The target was a CHK kinase-like domain-containing protein from Strongyloidea.

Target sequence: MAEELVALELTSTMNDELGMKDVFVHGDLWSTNMLWRKTASGRTQLGGIVDYQMSHFGCAAVDLCRAFISTMSGKDRRENWERLVEEFHGYLIEYCKEELPFTIEQVKESYRRLFPISGLLLLEAFGPIAKNVENVPETKMSAISYITRQVGKEAFQ

Starting minibinder: SSFILKVIIAMSVLAPKAKKGDKPKLIKAFKNASPEKVIKLFEYIIDNPGPEFSPEDIEKILKKS

Backbone model:
Amino acid sequence: MAEELVALELTSTMNDELGMKDVFVHGDLWSTNMLWRKTASGRTQLGGIVDYQMSHFGCAAVDLCRAFISTMSGKDRRENWERLVEEFHGYLIEYCKEELPFTIEQVKESYRRLFPISGLLLLEAFGPIAKNVENVPETKMSAISYITRQVGKEAFQ
Amino acid sequence: SSFILKVIIAMSVLAPKAKKGDKPKLIKAFKNASPEKVIKLFEYIIDNPGPEFSPEDIEKILKKS
């Protein structure tokens, strides 16, 4: 689709422009590709991530934007995205030990550039799904409906 | 909240350890793996910060338990 091609071209050049190294990216990390299960104690735990057909090496912000858009309210995301990206980068320092693939400033900037594009792609993907709800689990429908409303409000500001 | 971030971190850590020739092989391994095995790999990476992971070790975890 044209919107997907624009997103791929933007991310394929963005790392070079910002000085970021490529990382492994799921490429389609929306809440509809996250499967959650409840443990015996009643806690909700991630049970699976599916549909790796878009996986590639590229910009980490692709997965961050899509995960935040699809799993958080617009208010929560607006209030917390910067802190969450800082938390992400802090863990990345711990795991990489040596030269990092990007600085905190670089990943924040890539997030800012990609967020409007991710929101538009989400609206295109989830609009038809929301109209055709057969065979979609209730938890995915709640997330899709909520996210569609929030992305519509925020992506066009 | 932090668990999803750790999953993305685990994926990000794979790239510094991957050789140029290994990237298509890793992508293929993820495409063929069961979702449960992928989650076990990410849990292992999250629980074992610091140690290096070879691409061969990652492929073994994804193909076999």
């Amino acid at each position: 689709m044209a919107e997907e091609l624009v997103a791929l071209e933007l991310t394929s050049t963005m790392n070079d422009e910002l000085g970021m190294k490529d990382v492994f990216v799921h490429g389609d990390l929306w809440s509809t590709n996250m499967l959650w299960r409840k443990t015996a104690s009643g806690r909700t735990q991630l049970g699976g991530i599916v549909d790796y057909q878009m996986s590639h090496f590229g910009c980490a912000a692709v997965d961050l934007c899509r995960a935040f858009i699809s799993t958080m309210s617009g208010k929560d995301r607006r209030e917390n995205w910067e802190r969450l990206v800082e938390e992400f980068h802090g863990y990345l320092i711990e795991y990489c030990k040596e030269e990092l693939p990007f600085t905190i400033e670089q990943v924040k900037e890539s997030y800012r550039r990609l967020f409007p594009i991710s929101g538009l792609l989400l609206l295109e993907a989830f609009g038809p799904i929301a109209k055709n709800v057969e065979n979609v689990p209730e938890t995915k429908m709640s997330a899709i409906s909520y996210i569609t409303r929030q992305v519509g409000k925020e992506a066009f500001q | 909240s932090s668990f999803i971030l750790k999953v993305i971190i685990a994926m990000s850590v794979l790239a510094p350890k991957a050789k140029k020739g290994d990237k298509p092989k890793l992508i293929k391994a993820f495409k063929n793996a069961s979702p449960e095995k992928v989650i076990k790999l990410f849990e292992y990476i999250i629980d074992n910060p610091g140690p290096e992971f070879s691409p061969e070790d990652i492929e073994k975890i994804l193909k076999k338990s």

All structures and outcomes here were computed, with each effect judged by comparing predicted interfaces rather than measured.

The first candidate combined Lys31Arg and Ile39Val. In the binder, Lys31 on helix 2 had rested against target Tyr52 and Gln53, and Ile39 on helix 3 against target Leu46, Gly48 and Ile49. Predicted affinity was neither clearly raised nor lowered, so the starting design remained the running best. The variant could not be placed reliably, though both changes were chemically conservative.

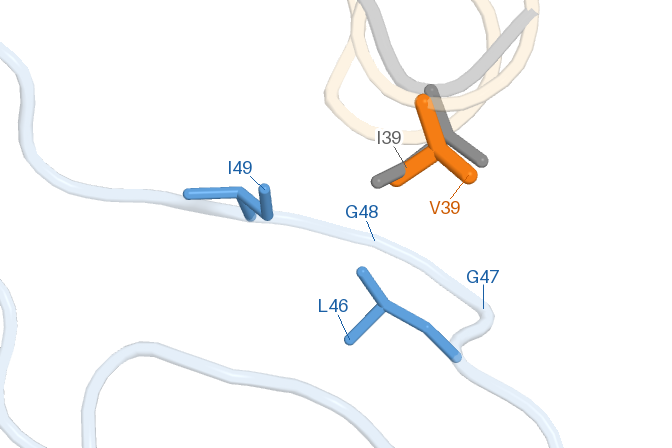
Ile39Val beside target Leu46, Gly48 and Ile49, with the old side chain gray, the new one orange and target residues blue. Dashes in these pictures mark polar contacts in a single prediction; the discussion ignores those that don't recur across predictions.

Next came Ser2Leu, Leu5Glu and Leu26Gln. Leu5, on helix 1, had lain against target Phe68, Leu84 and Glu87, while binder Ser2 and Leu26 grazed target Glu87 and Phe57, respectively. Modelled recognition of the target was poorer than in the running best. No dependable pose emerged, but a carboxylate among hydrophobic residues and beside another glutamate was a plausible liability.

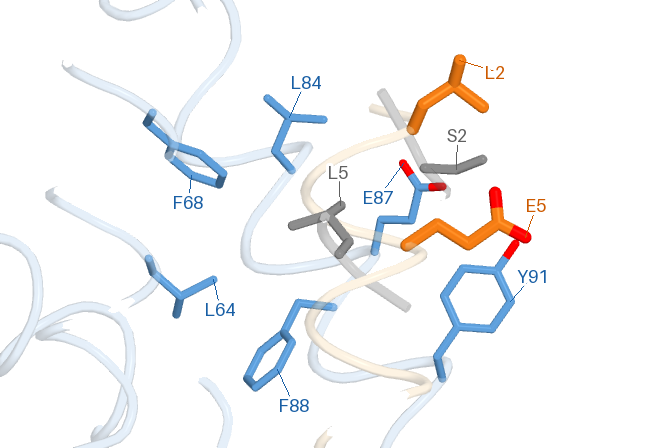
Leu5Glu and Ser2Leu, overlaid on the earlier pose, near target Phe68, Leu84 and Glu87.

Lys6Glu, Lys31Phe and Pro35Ile altered all three helices. Lys6 had no consistent partner, Lys31 met target Tyr52 and Gln53, and binder Pro35 met target Gly48 and Val50. The set was predicted to weaken binding. Its geometry was uncertain, leaving the cause unresolved.

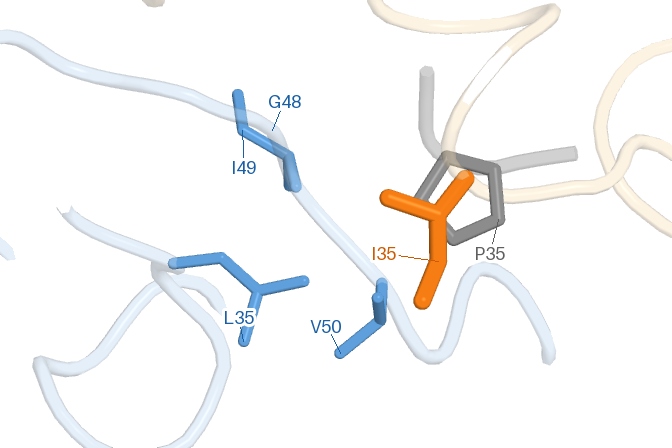
Pro35Ile beside target Leu35, Gly48 and Val50.

Another candidate carried Ile4Leu, Lys23Gln and Leu26Met. Ile4 had contacted target Met34 and Trp36; on helix 2, Lys23 leaned on target Phe57, which binder Leu26 only brushed. The resulting binder was expected to grip about as firmly as the running best. Leu4 kept only Met34, the Phe57 contacts persisted, and a hydrogen bond from binder Ile46 to target Tyr95 disappeared, apparently at little cost.

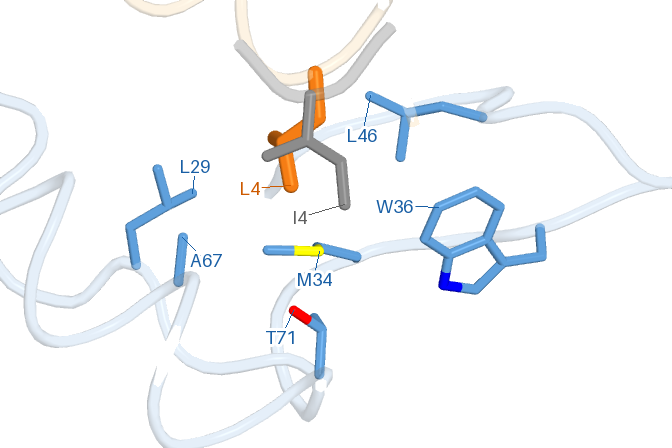
Ile4Leu among target Met34, Trp36 and Leu46.

Ile4Leu was then paired with Val7Asn, replacing helix 1 residues that touched target Met34 and Trp36, and target Ile49, respectively. With both in place, computed binding was about the same as for the running best. Leu4 now met target Met34 and Leu46, and Asn7 still reached Ile49, suggesting that position 7 tolerated a polar group.

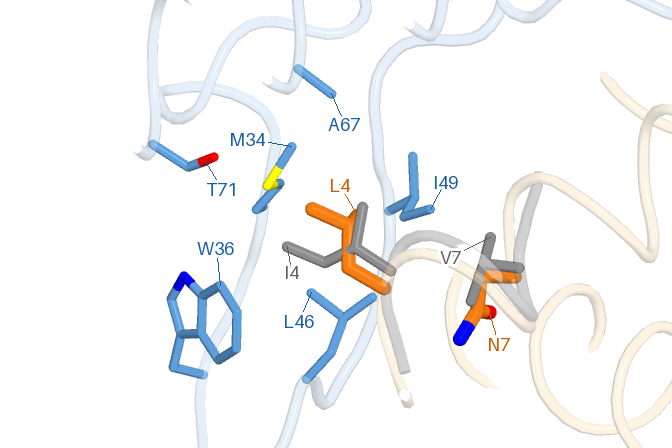
Ile4Leu and Val7Asn near target Met34, Trp36, Leu46 and Ile49.

Of the residues replaced in Lys6Val, Phe30Met and Ile45Val, only Phe30 on helix 2 had steady partners, target Phe24 and Tyr52. Predicted binding after these changes was reduced. Without a trustworthy pose, I could only suspect that flexible methionine substituted poorly for a ring set against aromatic neighbours.

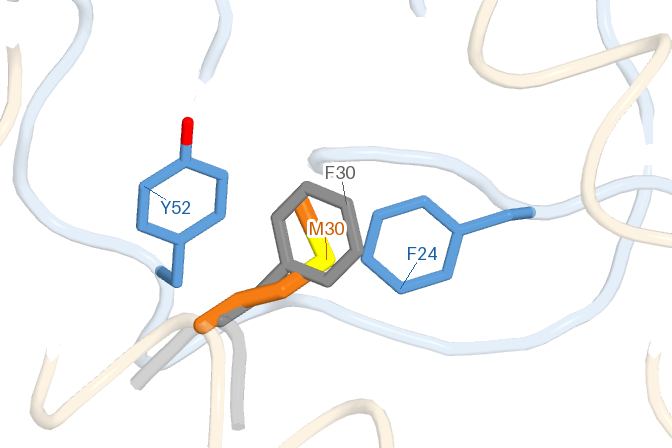
Phe30Met beside target Phe24 and Tyr52.

Ile9Val came with Lys23Arg. Ile9, on helix 1, had nestled among target Phe88, Tyr91, Leu92 and Tyr95, and binder Lys23 against target Phe57. Predicted affinity rose greatly, and this became the running best. Both new residues kept those partners. Binder Ser2 and Leu5 gained target Tyr91, and binder Lys6 gained target Tyr95, although the Ile46 hydrogen bond was lost. Perhaps the smaller valine let helix 1 settle closer, but arginine's share could not be separated.

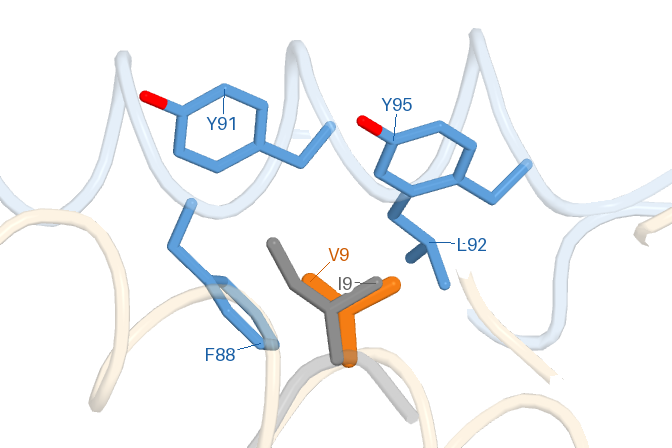
Ile9Val among target Phe88, Tyr91, Leu92 and Tyr95.

On that background, Val9Ile restored isoleucine at the target's Phe88 pocket, while Ile39Ala shortened the residue lying on target Leu46, Gly48 and Ile49. Modelled recognition was poorer than in the running best. Ile9 missed target Leu92, the new contacts of binder Leu5 and Lys6 vanished, and Ala39 merely skimmed target Gly47 and Gly48. Crowding at position 9 and underfilling at 39 could both have contributed.

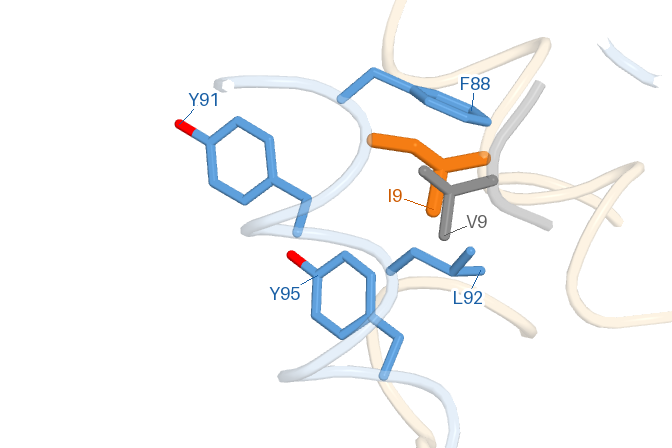
Val9Ile among target Phe88, Tyr91, Leu92 and Tyr95.

Ile4Lys and Phe30Leu followed. Ile4 by then touched target Met34, and Phe30 still met target Phe24 and Tyr52. The pair was predicted to weaken binding. Lys4 traded Met34 for Trp36, and Leu30 lost Tyr52. Charge in a hydrophobic patch, leucine's shorter reach, or both probably accounted for it.

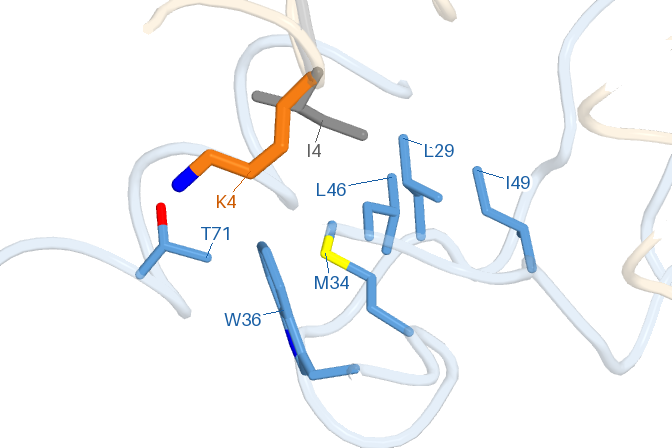
Ile4Lys near target Met34, Trp36 and Leu46.

Phe30Glu and Pro49Glu replaced the ring facing target Phe24 and Tyr52 and a loop proline resting on target Tyr95 and Lys97. They yielded a binder expected to grip far less firmly than the running best. No reliable arrangement was found; burying a charge against the aromatic pair would presumably have been costly.

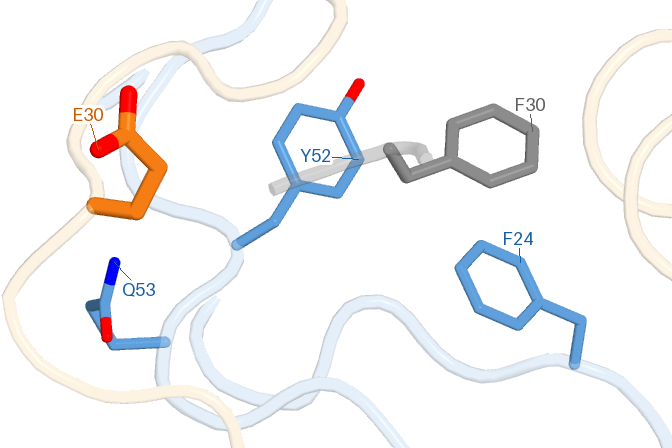
Phe30Glu, overlaid on the earlier pose, beside target Phe24 and Tyr52.

Phe30Pro exchanged the same ring, while Glu52Asp shortened a binder loop residue near the like-charged target Glu98. With these in place, computed binding was far weaker than for the running best. The pose was again uncertain, but proline probably sacrificed the aromatic contacts and disturbed helix 2.

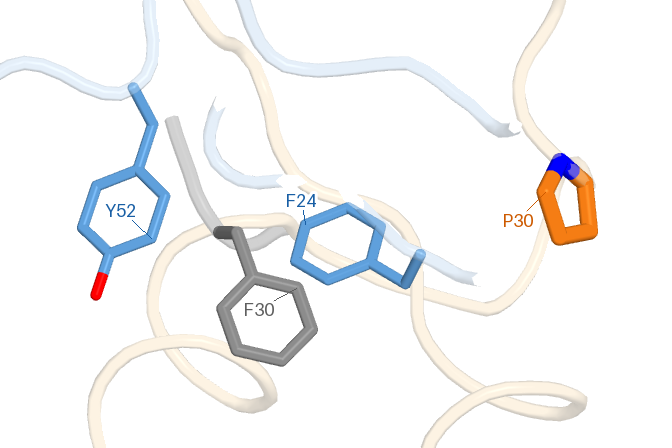
Phe30Pro, overlaid on the earlier pose, beside target Phe24 and Tyr52.

The next candidate joined Lys6Gly to Ile39Leu. Lys6 had lain along target Tyr91 and Tyr95, and Ile39 along target Leu46, Gly48 and Ile49. Binding afterwards was reduced in the prediction. Gly6 made no lasting contact, and Leu39 reached only target Gly47. Glycine may have loosened helix 1, and leucine's different branching may have fitted the target strand less well.

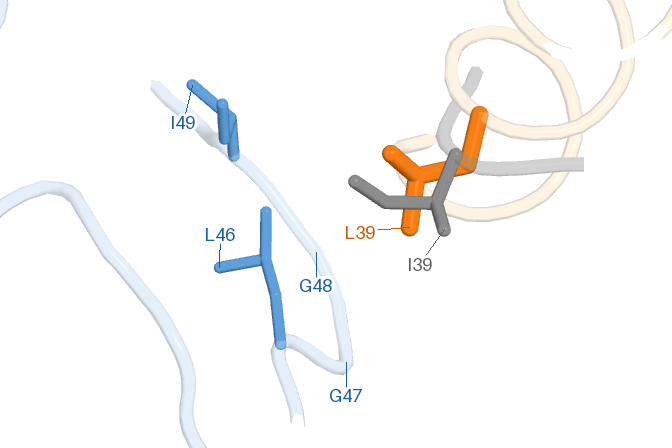
Ile39Leu against target Leu46, Gly47, Gly48 and Ile49.

Val9Thr, Leu14Ile and Arg23Phe changed residues touching the target's Phe88 pocket, Phe24 and Phe57, respectively. Predicted affinity stayed about level, and the running best was retained. Thr9 kept valine's partners and hydrogen-bonded to the Phe88 backbone, and binder Phe23 stayed on Phe57. However, Ile14 disengaged and binder Phe30 lost target Tyr52, so gains and losses may have cancelled.

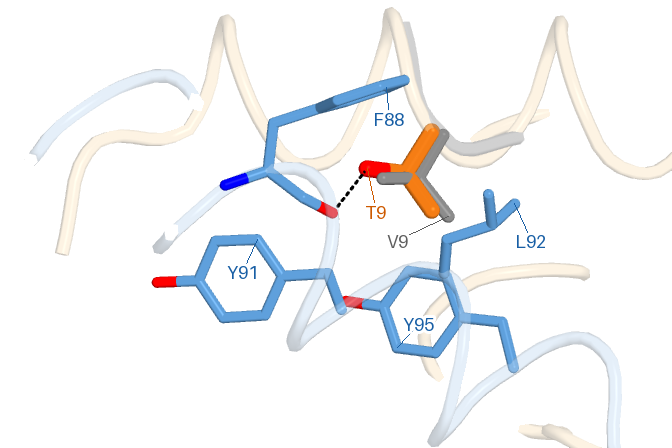
Val9Thr among target Phe88, Tyr91, Leu92 and Tyr95.

Phe3Glu was tried with Gly50Asp. Phe3, early in helix 1, had rested on target Leu46, and the binder's loop Gly50 grazed target Lys97. Modelled recognition improved, making this the running best. Glu3 contacted target Gln45 and Leu46 and hydrogen-bonded to the Leu46 backbone, whereas Asp50 had no steady partner. Binder Ile4 and Met11 gained target Trp36 and Val25, respectively, while Lys6 left target Tyr95. The hydrogen bond seemed a likely contributor, though neither change was tested alone.

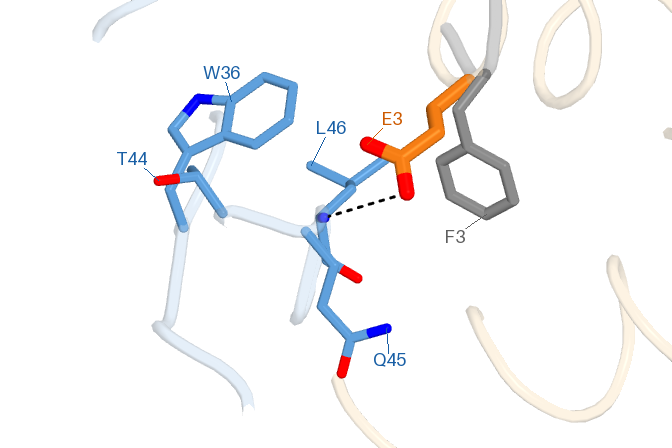
Phe3Glu beside target Trp36, Gln45 and Leu46.

Val7Ser, Leu26Phe and Glu36Pro were added to that design. Val7 had brushed target Leu46, binder Glu36 had brushed target Gly47, and binder Leu26 lacked a steady contact. The trio was predicted to strengthen binding and was carried forward. Ser7 lightly touched target Leu46 and Ile49, and the other two positions gained nothing, so the contacts did not explain the improvement.

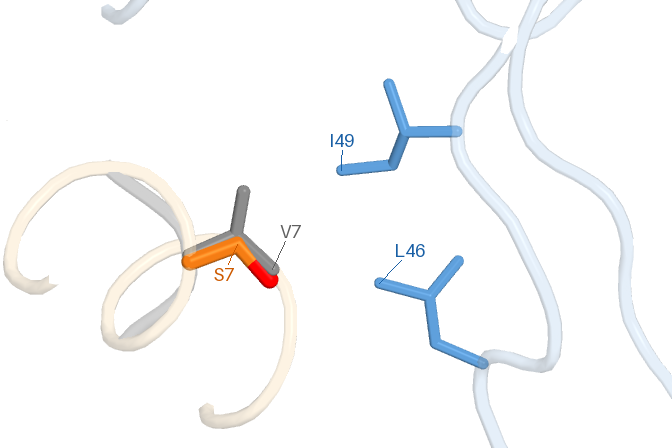
Val7Ser near target Leu46 and Ile49.

Ser12Ala and Ile27Thr altered a helix 1 residue against target Val23 and a helix 2 residue against target Phe57. This binder was expected to grip far less firmly than the running best. Ala12 kept Val23, but Thr27 only skimmed target Phe24, Ser55, His56 and Phe57, and binder Met11, Lys31 and Ile39 also lost contacts. Removing hydrophobic bulk at 27 may have unsettled the interface, although the serine hydroxyl could also have mattered.

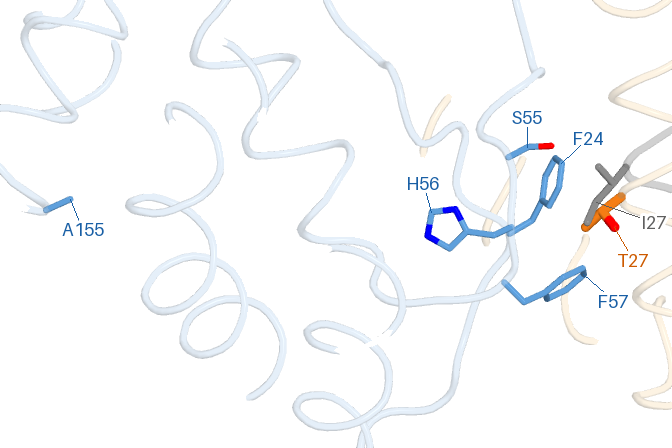
Ile27Thr near target Phe24, Ser55, His56 and Phe57.

The overall best design carried Phe3Glu, Val7Ser, Ile9Val, Lys23Arg, Leu26Phe, Glu36Pro and Gly50Asp. It had a confidently modelled interface and was predicted to bind far better than the start.

Final sequence: SSEILKSIVAMSVLAPKAKKGDRPKFIKAFKNASPPKVIKLFEYIIDNPDPEFSPEDIEKILKKS

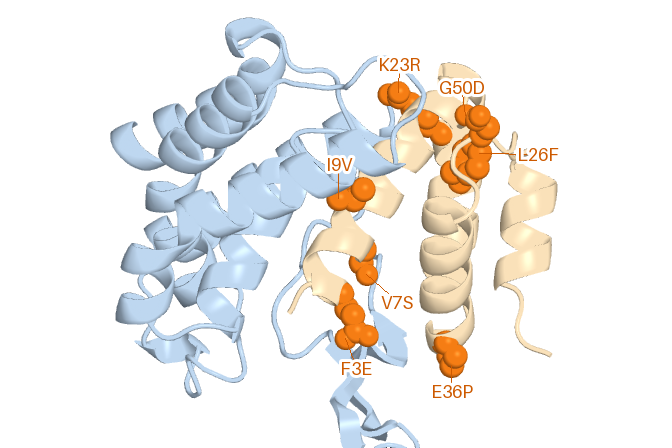
The whole final complex, with the target pale blue, the binder pale orange and side chains differing from the start as orange spheres.

The predictions favored a hydrophobic face on binder helix 1: Ile4 against target Met34 and Trp36, Leu5 against target Phe68 and Tyr91, Ile8 against target Leu29 and Leu64, and a compact, branched residue at 9 between target Phe88 and Tyr95. At the edge, they favored a design whose Glu3 could hydrogen-bond to the target's Leu46 backbone.

On the binder's other helices, they favored aromatic Phe30 against target Phe24 and Tyr52, Ile27 and a large residue at 23 against target Phe57, and Ile39 along the target's Leu46 strand. The changes to avoid, with the caution that each came alongside others, were charge at binder positions 4 or 5, glycine at 6, a small polar residue at 27, loss of the ring at 30, and alanine or leucine at 39.